A phenylalanine on one strand of the target, a DUF4352 domain-containing protein from Candidatus Glassbacteria, lies against two helices of a 65-residue minibinder. All structures and outcomes here are computed rather than measured, so every effect on binding is a prediction.

Target sequence: MKYFWMRYCWLVVFCLATAANVFSADSVEKKGSFGVVVRENFVKFSYVLTYLGNGYKEDHIAFQLDFDNSKGYDISNEIDETETILKDGRNNTIQGKVERKTASSSILVFPVEKTDDLKGQARLYTRIMGYKLKQTFKI

Starting binder: MSERIRELKEGIRRLLEILERYKDSNPRAREVYEIAADIRENSDSEKPLLEAYESLRAYIERLQQ

Co-folded model of the target and the binder:
């Protein structure tokens, strides 16, 4: 009886640790898709938006925006930098910049010294070819 | 919402009614239907709506040939 219960306790602890890791994943990565017209063709893009924190650029919070761009469009060039903003947990607006890495991958950077300065939440906004991207990270 | 944006959304809606006849038998038509419907629903700007309207009209014309 006692050894059986102890074995189940270890499984529960392992499952809880695994579950905790899964809960953290939603705070780091967001996925989506949208449709646009490109050169008179209807095209759908899928994207992944990844929170990079402070480790990418000193005194900045960063997000990586990656597109599944099998059609070869230069999607990164279509990100509207002026509409690339971050709103913190107190609804303060922070203007961002776009650092293009490839045709389908860019880093969005915001002048925030520490993740804690976001007050528990980051709402990211940008615009790509008329599509308004909005994603919320609980940090 | 501007009158121009409303007119473009209505024009797209009418074209989607035509395209609906193809969407169950033509996978590309279904994809175009879904993308154009998404643009109509979520766009608040004239330029994306106009581009969608013109492209949808051209696509349907090709289907009908």
């Amino acid at each position: 009886m006692k050894y059986f219960w102890m074995r189940y306790c270890w499984l529960v602890v392992f499952c809880l640790a695994t579950a905790a890791n899964v809960f953290s994943a939603d705070s780091v990565e967001k996925k989506g898709s949208f449709g646009v017209v490109v050169r008179e063709n209807f095209v759908k893009f899928s994207y992944v938006l990844t929170y990079l924190g402070n480790g990418y650029k000193e005194d900045h919070i960063a997000f990586q925006l990656d597109f599944d761009n099998s059609k070869g469009y230069d999607i990164s060039n279509e990100i509207d930098e002026t509409e690339t903003i971050l709103k913190d947990g107190r609804n303060n607006t922070i203007q961002g910049k776009v650092e293009r890495k490839t045709a389908s991958s860019s880093i969005l950077v915001f002048p925030v010294e520490k993740t804690d300065d976001l007050k528990g939440q980051a709402r990211l906004y940008t615009r790509i070819m008329g599509y308004k991207l909005k994603q919320t990270f609980k940090i | 919402m501007s009158e121009r944006i409303r007119e473009l959304k209505e024009g797209i809606r009418r074209l989607l009614e035509i395209l609906e006849r193809y969407k169950d038998s033509n996978p590309r038509a279904r994809e175009v239907y879904e993308i154009a419907a998404d643009i109509r629903e979520n766009s608040d700007s004239e330029k994306p709506l106009l581009e969608a309207y013109e492209s949808l009209r051209a696509y349907i014309e090709r289907l009908q040939q």

The phenylalanine is target F42. Around it sit binder V32, I35, A36 and I39 from helix 2, and S55 and L56 from helix 3. In the loop between these helices, binder D44 forms a salt bridge with target K132. Each round makes substitutions in the parent, the best design so far, and is judged against it.

The first round, I35Y+D44G, is predicted to bind more weakly. In the parent, I35 nestles against target G35, F42, V43 and K44. Tyrosine may be too large for that space, and glycine cannot keep the salt bridge. The variant cannot be placed reliably on the target, and either change could be responsible.

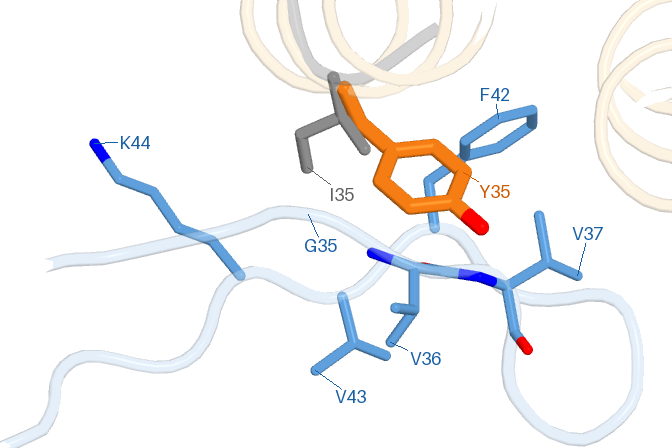
I35Y is overlaid on the parent's pose near target G35, F42, V43 and K44, with the old side chain gray, the new one orange and target residues blue. Throughout, dashed lines are the polar contacts of just the one model drawn; the text counts only contacts that most of the models share.

With V32H+A36S+S55D, computed binding goes down. All three original side chains touch target F42, and their replacements make its surroundings more polar. Aspartate could also repel target E40, although the modeled arrangement is too uncertain to tell.

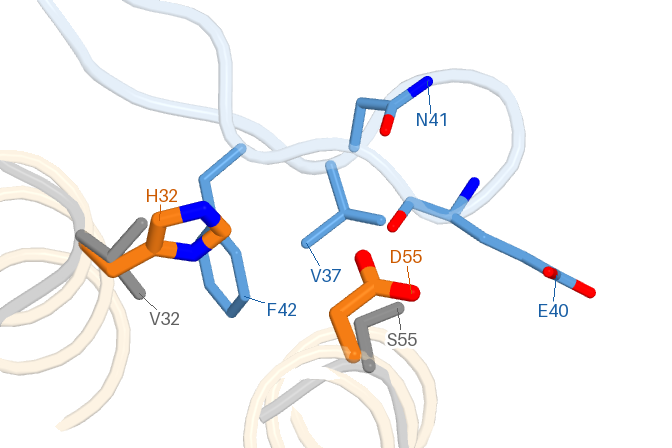
S55D and V32H are overlaid on the parent's pose beside target V37, E40 and F42.

D38S+E51P is predicted to be neutral, and the parent stays. Binder position 38, in helix 2, loses only a glancing contact with target G35. In helix 3, proline rests against target V37 as glutamate did, suggesting that this contact needs no negative charge.

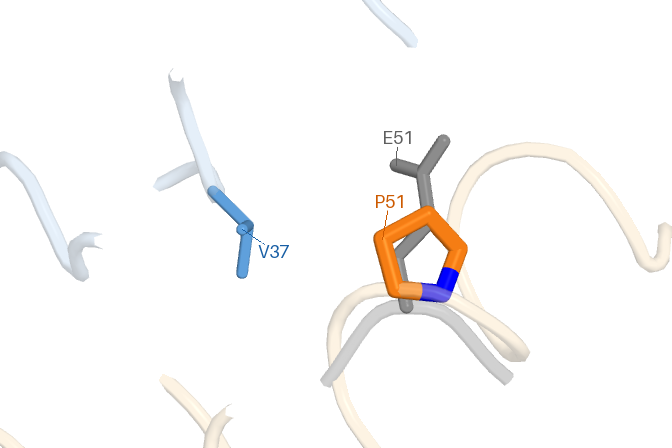
E51P is shown beside target V37.

D44Q alone is expected to reduce affinity. Glutamine can form hydrogen bonds but lacks the charge that pairs with target K132. No dependable complex emerges, so the lost salt bridge is a likely explanation rather than a demonstrated one.

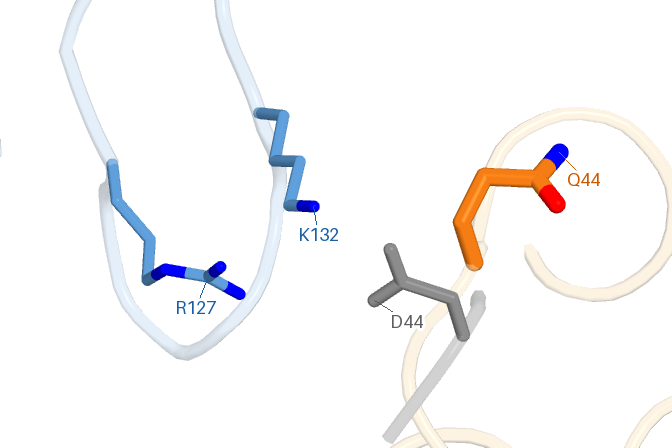
D44Q is shown with target R127 and K132.

V32Y is inferior by the score. The compact valine lies against target F42, whereas the variant finds no well-defined placement. A large, rigid ring may be hard to accommodate here.

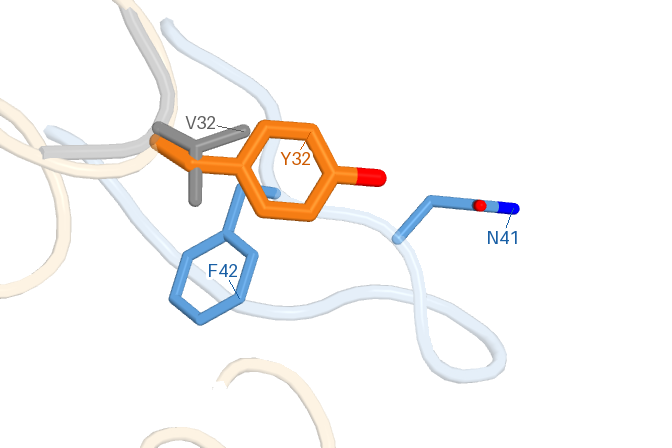
V32Y is overlaid on the parent's pose near target N41 and F42.

I35P is predicted to be deleterious. The model no longer settles on a binding arrangement. Proline removes the side chain that reaches across target G35, F42, V43 and K44, and, having no backbone NH, probably disturbs helix 2 as well.

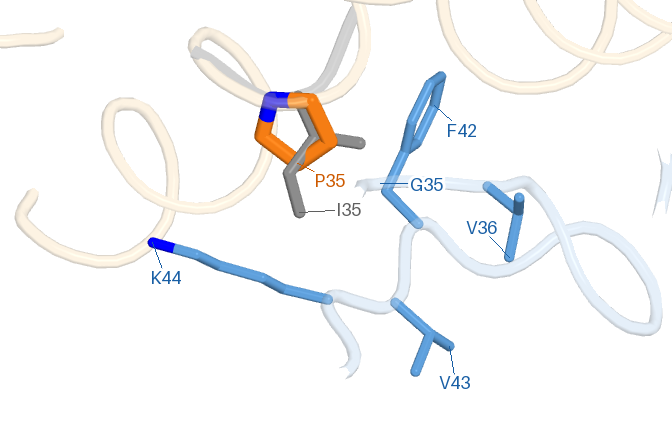
I35P is overlaid on the parent's pose among target G35, F42, V43 and K44.

For A36V+E51P, computed binding falls. The complex is uncertain, but the proline was tolerated earlier alongside D38S. Suspicion therefore turns to valine, which adds two methyl groups where alanine already meets target F42.

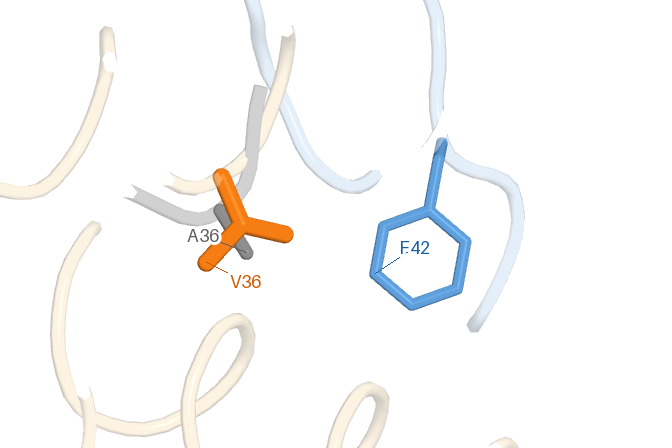
A36V is shown next to target F42.

A36I+S45T is predicted to bind more weakly. Binder S45, in the loop, only grazes target R127, so crowding of target F42 by isoleucine seems the likelier cause. With two changes and no trustworthy placement, this remains an inference.

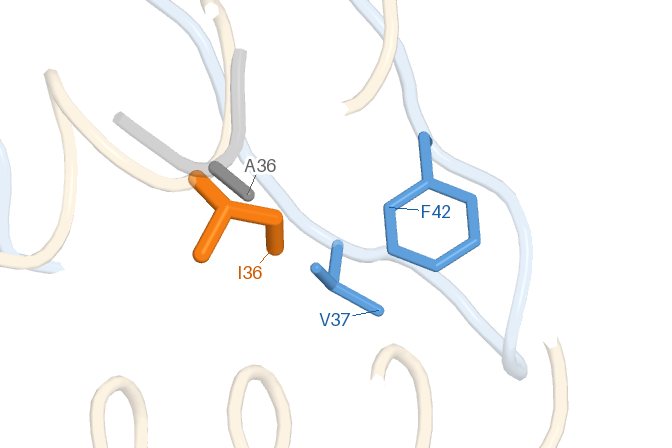
A36I is shown with target V37 and F42.

E51M+A52G+L56R is expected to reduce affinity. These helix 3 positions face target V37 and F42 in the parent, and their new contacts cannot be assigned. Arginine puts a charge where leucine met the aromatic ring, and glycine tends to loosen helices, so either could contribute.

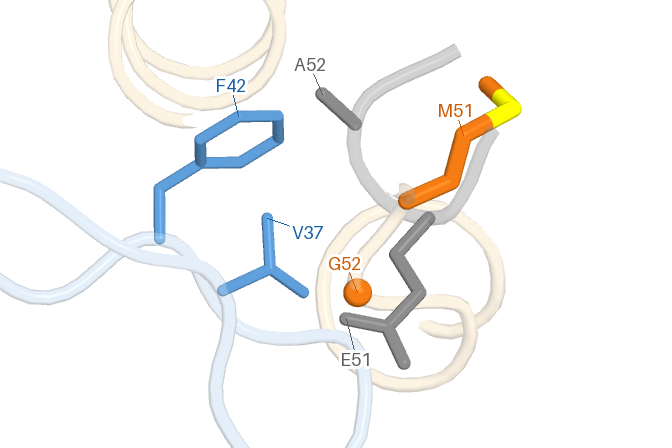
E51M and A52G are overlaid on the parent's pose near target V37 and F42.

R28M+E31Y is predicted to bind much more tightly and becomes the parent. Binder R28 had formed a hydrogen bond to the backbone of target F42, while E31 made no lasting contact. Now Y31, one turn along helix 2, supplies that bond, and M28 has no steady partner. Binder S45 also gains a hydrogen bond to target R127. A tyrosine may present its bonding group at less cost in flexibility than an arginine, but the two substitutions are not tested separately here.

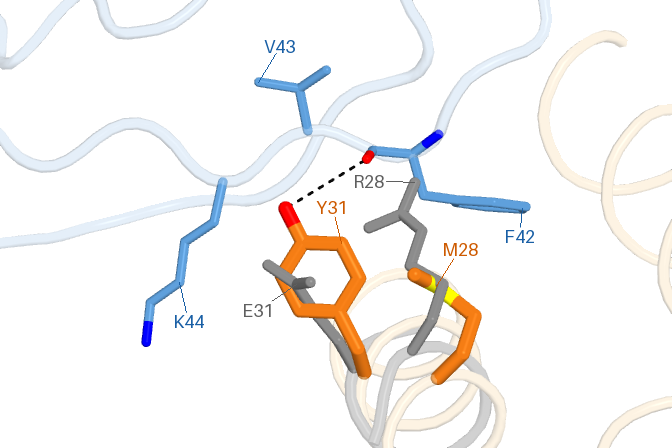
E31Y and R28M are shown with target F42, V43 and K44.

With S43W+S55H, computed binding goes down sharply. In the loop, S43 had only brushed target G130. Tryptophan reaches target V36, G130 and Y131 and bonds to the backbone of G35, while H55 keeps the neighbors that serine had. However, binder D44 loses its salt bridges to target R127 and K132, and S45 loses its bond to R127. The added packing apparently fails to repay the loss of these polar links.

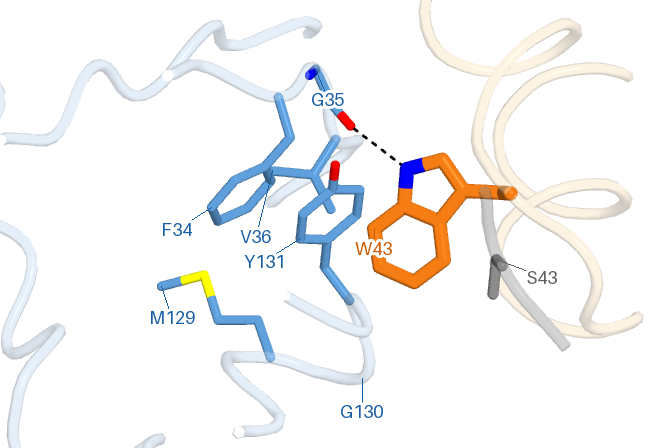
S43W is shown among target G35, V36, G130 and Y131.

S43N is predicted to be beneficial and is carried forward. Asparagine turns the glancing touch on target G130 into close packing and adds a hydrogen bond to the backbone of target M129. It seems long enough to reach this target loop without the disruption that tryptophan may cause.

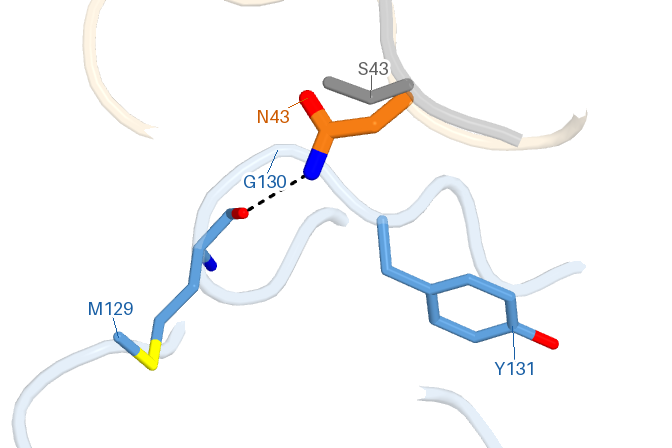
S43N is shown beside target M129, G130 and Y131.

S45N+P48Q+E51K is superior by the score, and all three substitutions enter the parent. In helix 3, P48 had scarcely reached target M129 and G130. Glutamine lies against target V36, V37 and M129 and bonds to the backbone of V37. Binder N45 remains peripheral, and K51 keeps the contact with V37, while S55 trades its own V37 contact for a hydrogen bond to the backbone of target E40. Q48 shows the clearest structural gain, though its share of the improvement is not isolated.

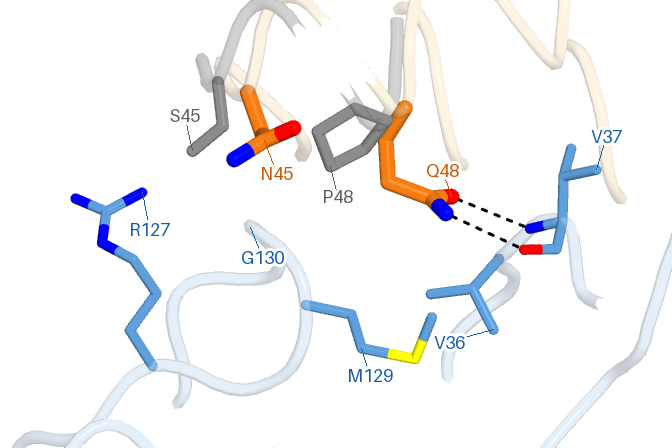
P48Q and S45N are shown with target V36, V37, M129 and G130.

S55E+L56I is expected to reduce affinity. Both new side chains still touch target F42, but position 55 gives up its backbone hydrogen bond and brings a negative charge close to target E40. That exchange is a plausible cause, although isoleucine may also contribute.

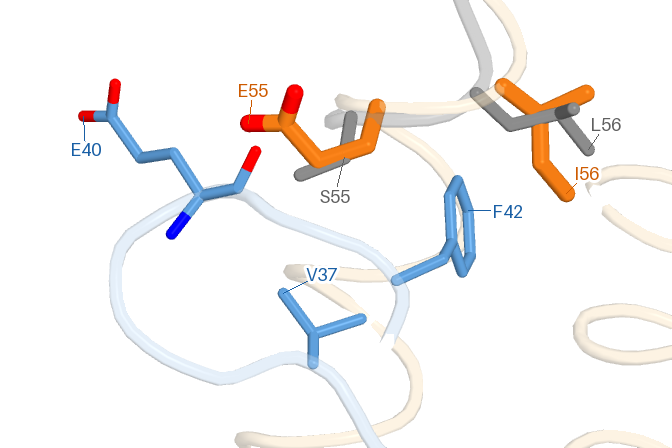
S55E and L56I are shown near target V37, E40 and F42.

I35F+N43S is predicted to be strongly deleterious. Serine undoes the earlier gain at target M129, and phenylalanine places a ring where isoleucine fitted among target G35, F42, V43 and K44. As with the variant carrying I35Y, no reliable complex results, which hints that aromatic bulk suits this position poorly.

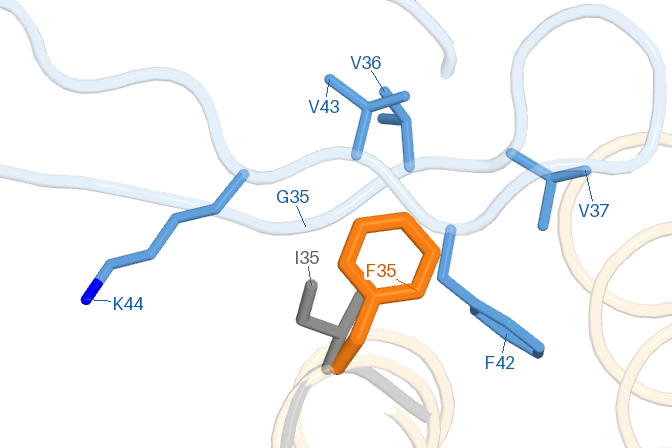
I35F is overlaid on the parent's pose near target G35, F42, V43 and K44.

V32K leaves computed binding about the same and is not kept. Lysine maintains the contact with target F42, presumably through its hydrocarbon stem, and binder A52 now also meets that residue. Compared with tyrosine, tried in an earlier parent, a flexible chain may be easier to fit.

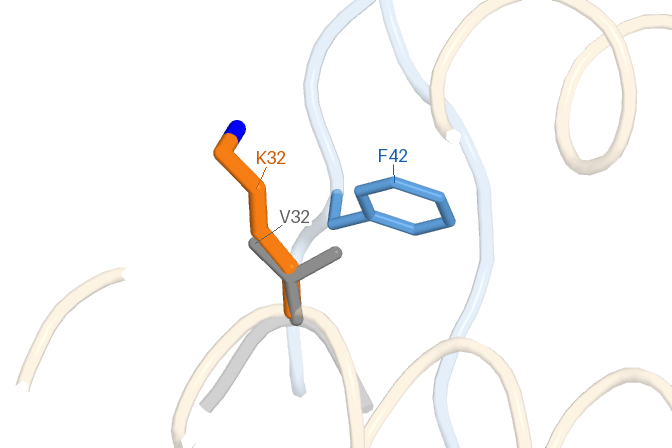
V32K is shown beside target F42.

A36V+I39M is inferior by the score. V36 of the binder still touches target F42, but methionine at 39 exchanges F42 for target V37 while keeping its other neighbors. Binder N42 and D44 gain main-chain hydrogen bonds with target K132 and G130, respectively. Against this, binder Y31 loses its bond to F42, L56 loses contact with F42, and Q48 parts from target V36. The larger side chains may shift the binder away from its fit around the phenylalanine.

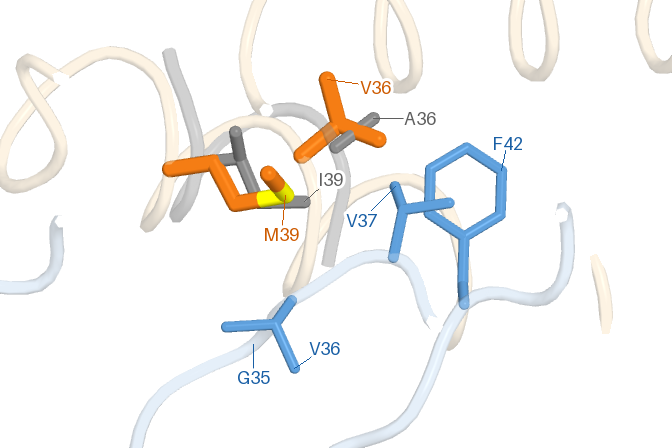
I39M and A36V are shown with target G35, V36, V37 and F42.

Y31E+N43S is predicted to bind far more weakly. Restoring these two starting residues removes the hydrogen bonds to the backbones of target F42 and M129. Binder Q48 and S55 also lose their bonds to target V37 and E40, although N45 gains packing against target G130. The four backbone bonds thus appear to support one another.

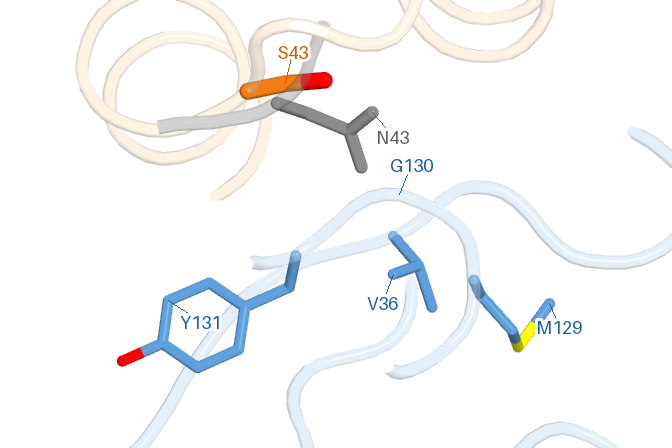
N43S is shown near target V36, M129, G130 and Y131.

The best design overall carries R28M+E31Y+S43N+S45N+P48Q+E51K. It is predicted to bind much more tightly than the starting binder, and its interface is modeled with confidence.

Final binder: MSERIRELKEGIRRLLEILERYKDSNPMARYVYEIAADIRENNDNEKQLLKAYESLRAYIERLQQ

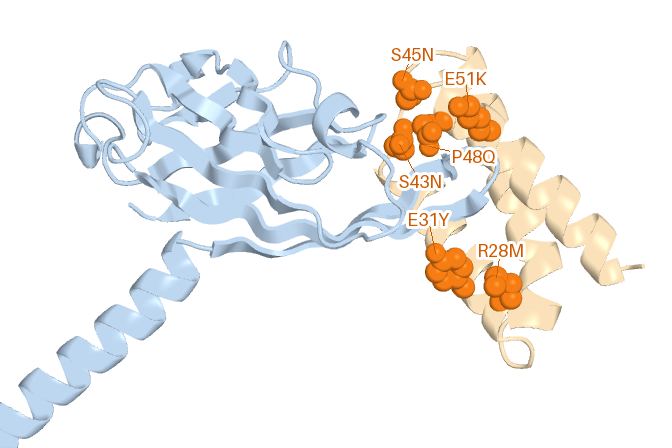
The final complex is shown with the target pale blue, the binder pale orange and the side chains that differ from the start as orange spheres.

The predictions favor a close, mostly aliphatic fit around target F42 and the strand bearing target G35 to V37. The binder provides it with isoleucines at 35 and 39, a small alanine at 36 and leucine at 56. Position 32 accepts valine or lysine, and position 51 keeps its contact as glutamate, proline or lysine.

Around this core, the favored side chains form hydrogen bonds to the target's backbone: binder Y31 to F42, N43 to M129, Q48 to V37 and S55 to E40. Binder D38 also bonds to the backbone of target G35 in the final model, though its value there is untested. A negative charge at binder 44 suits target R127 and K132.

The predictions argue against tyrosine at binder 32, proline at 35 and loss of the charge at 44. Less certainly, because the evidence comes from combined substitutions, they also disfavor aromatic rings at 35 or 43, anything larger than alanine at 36, and an acidic side chain at 55 beside target E40.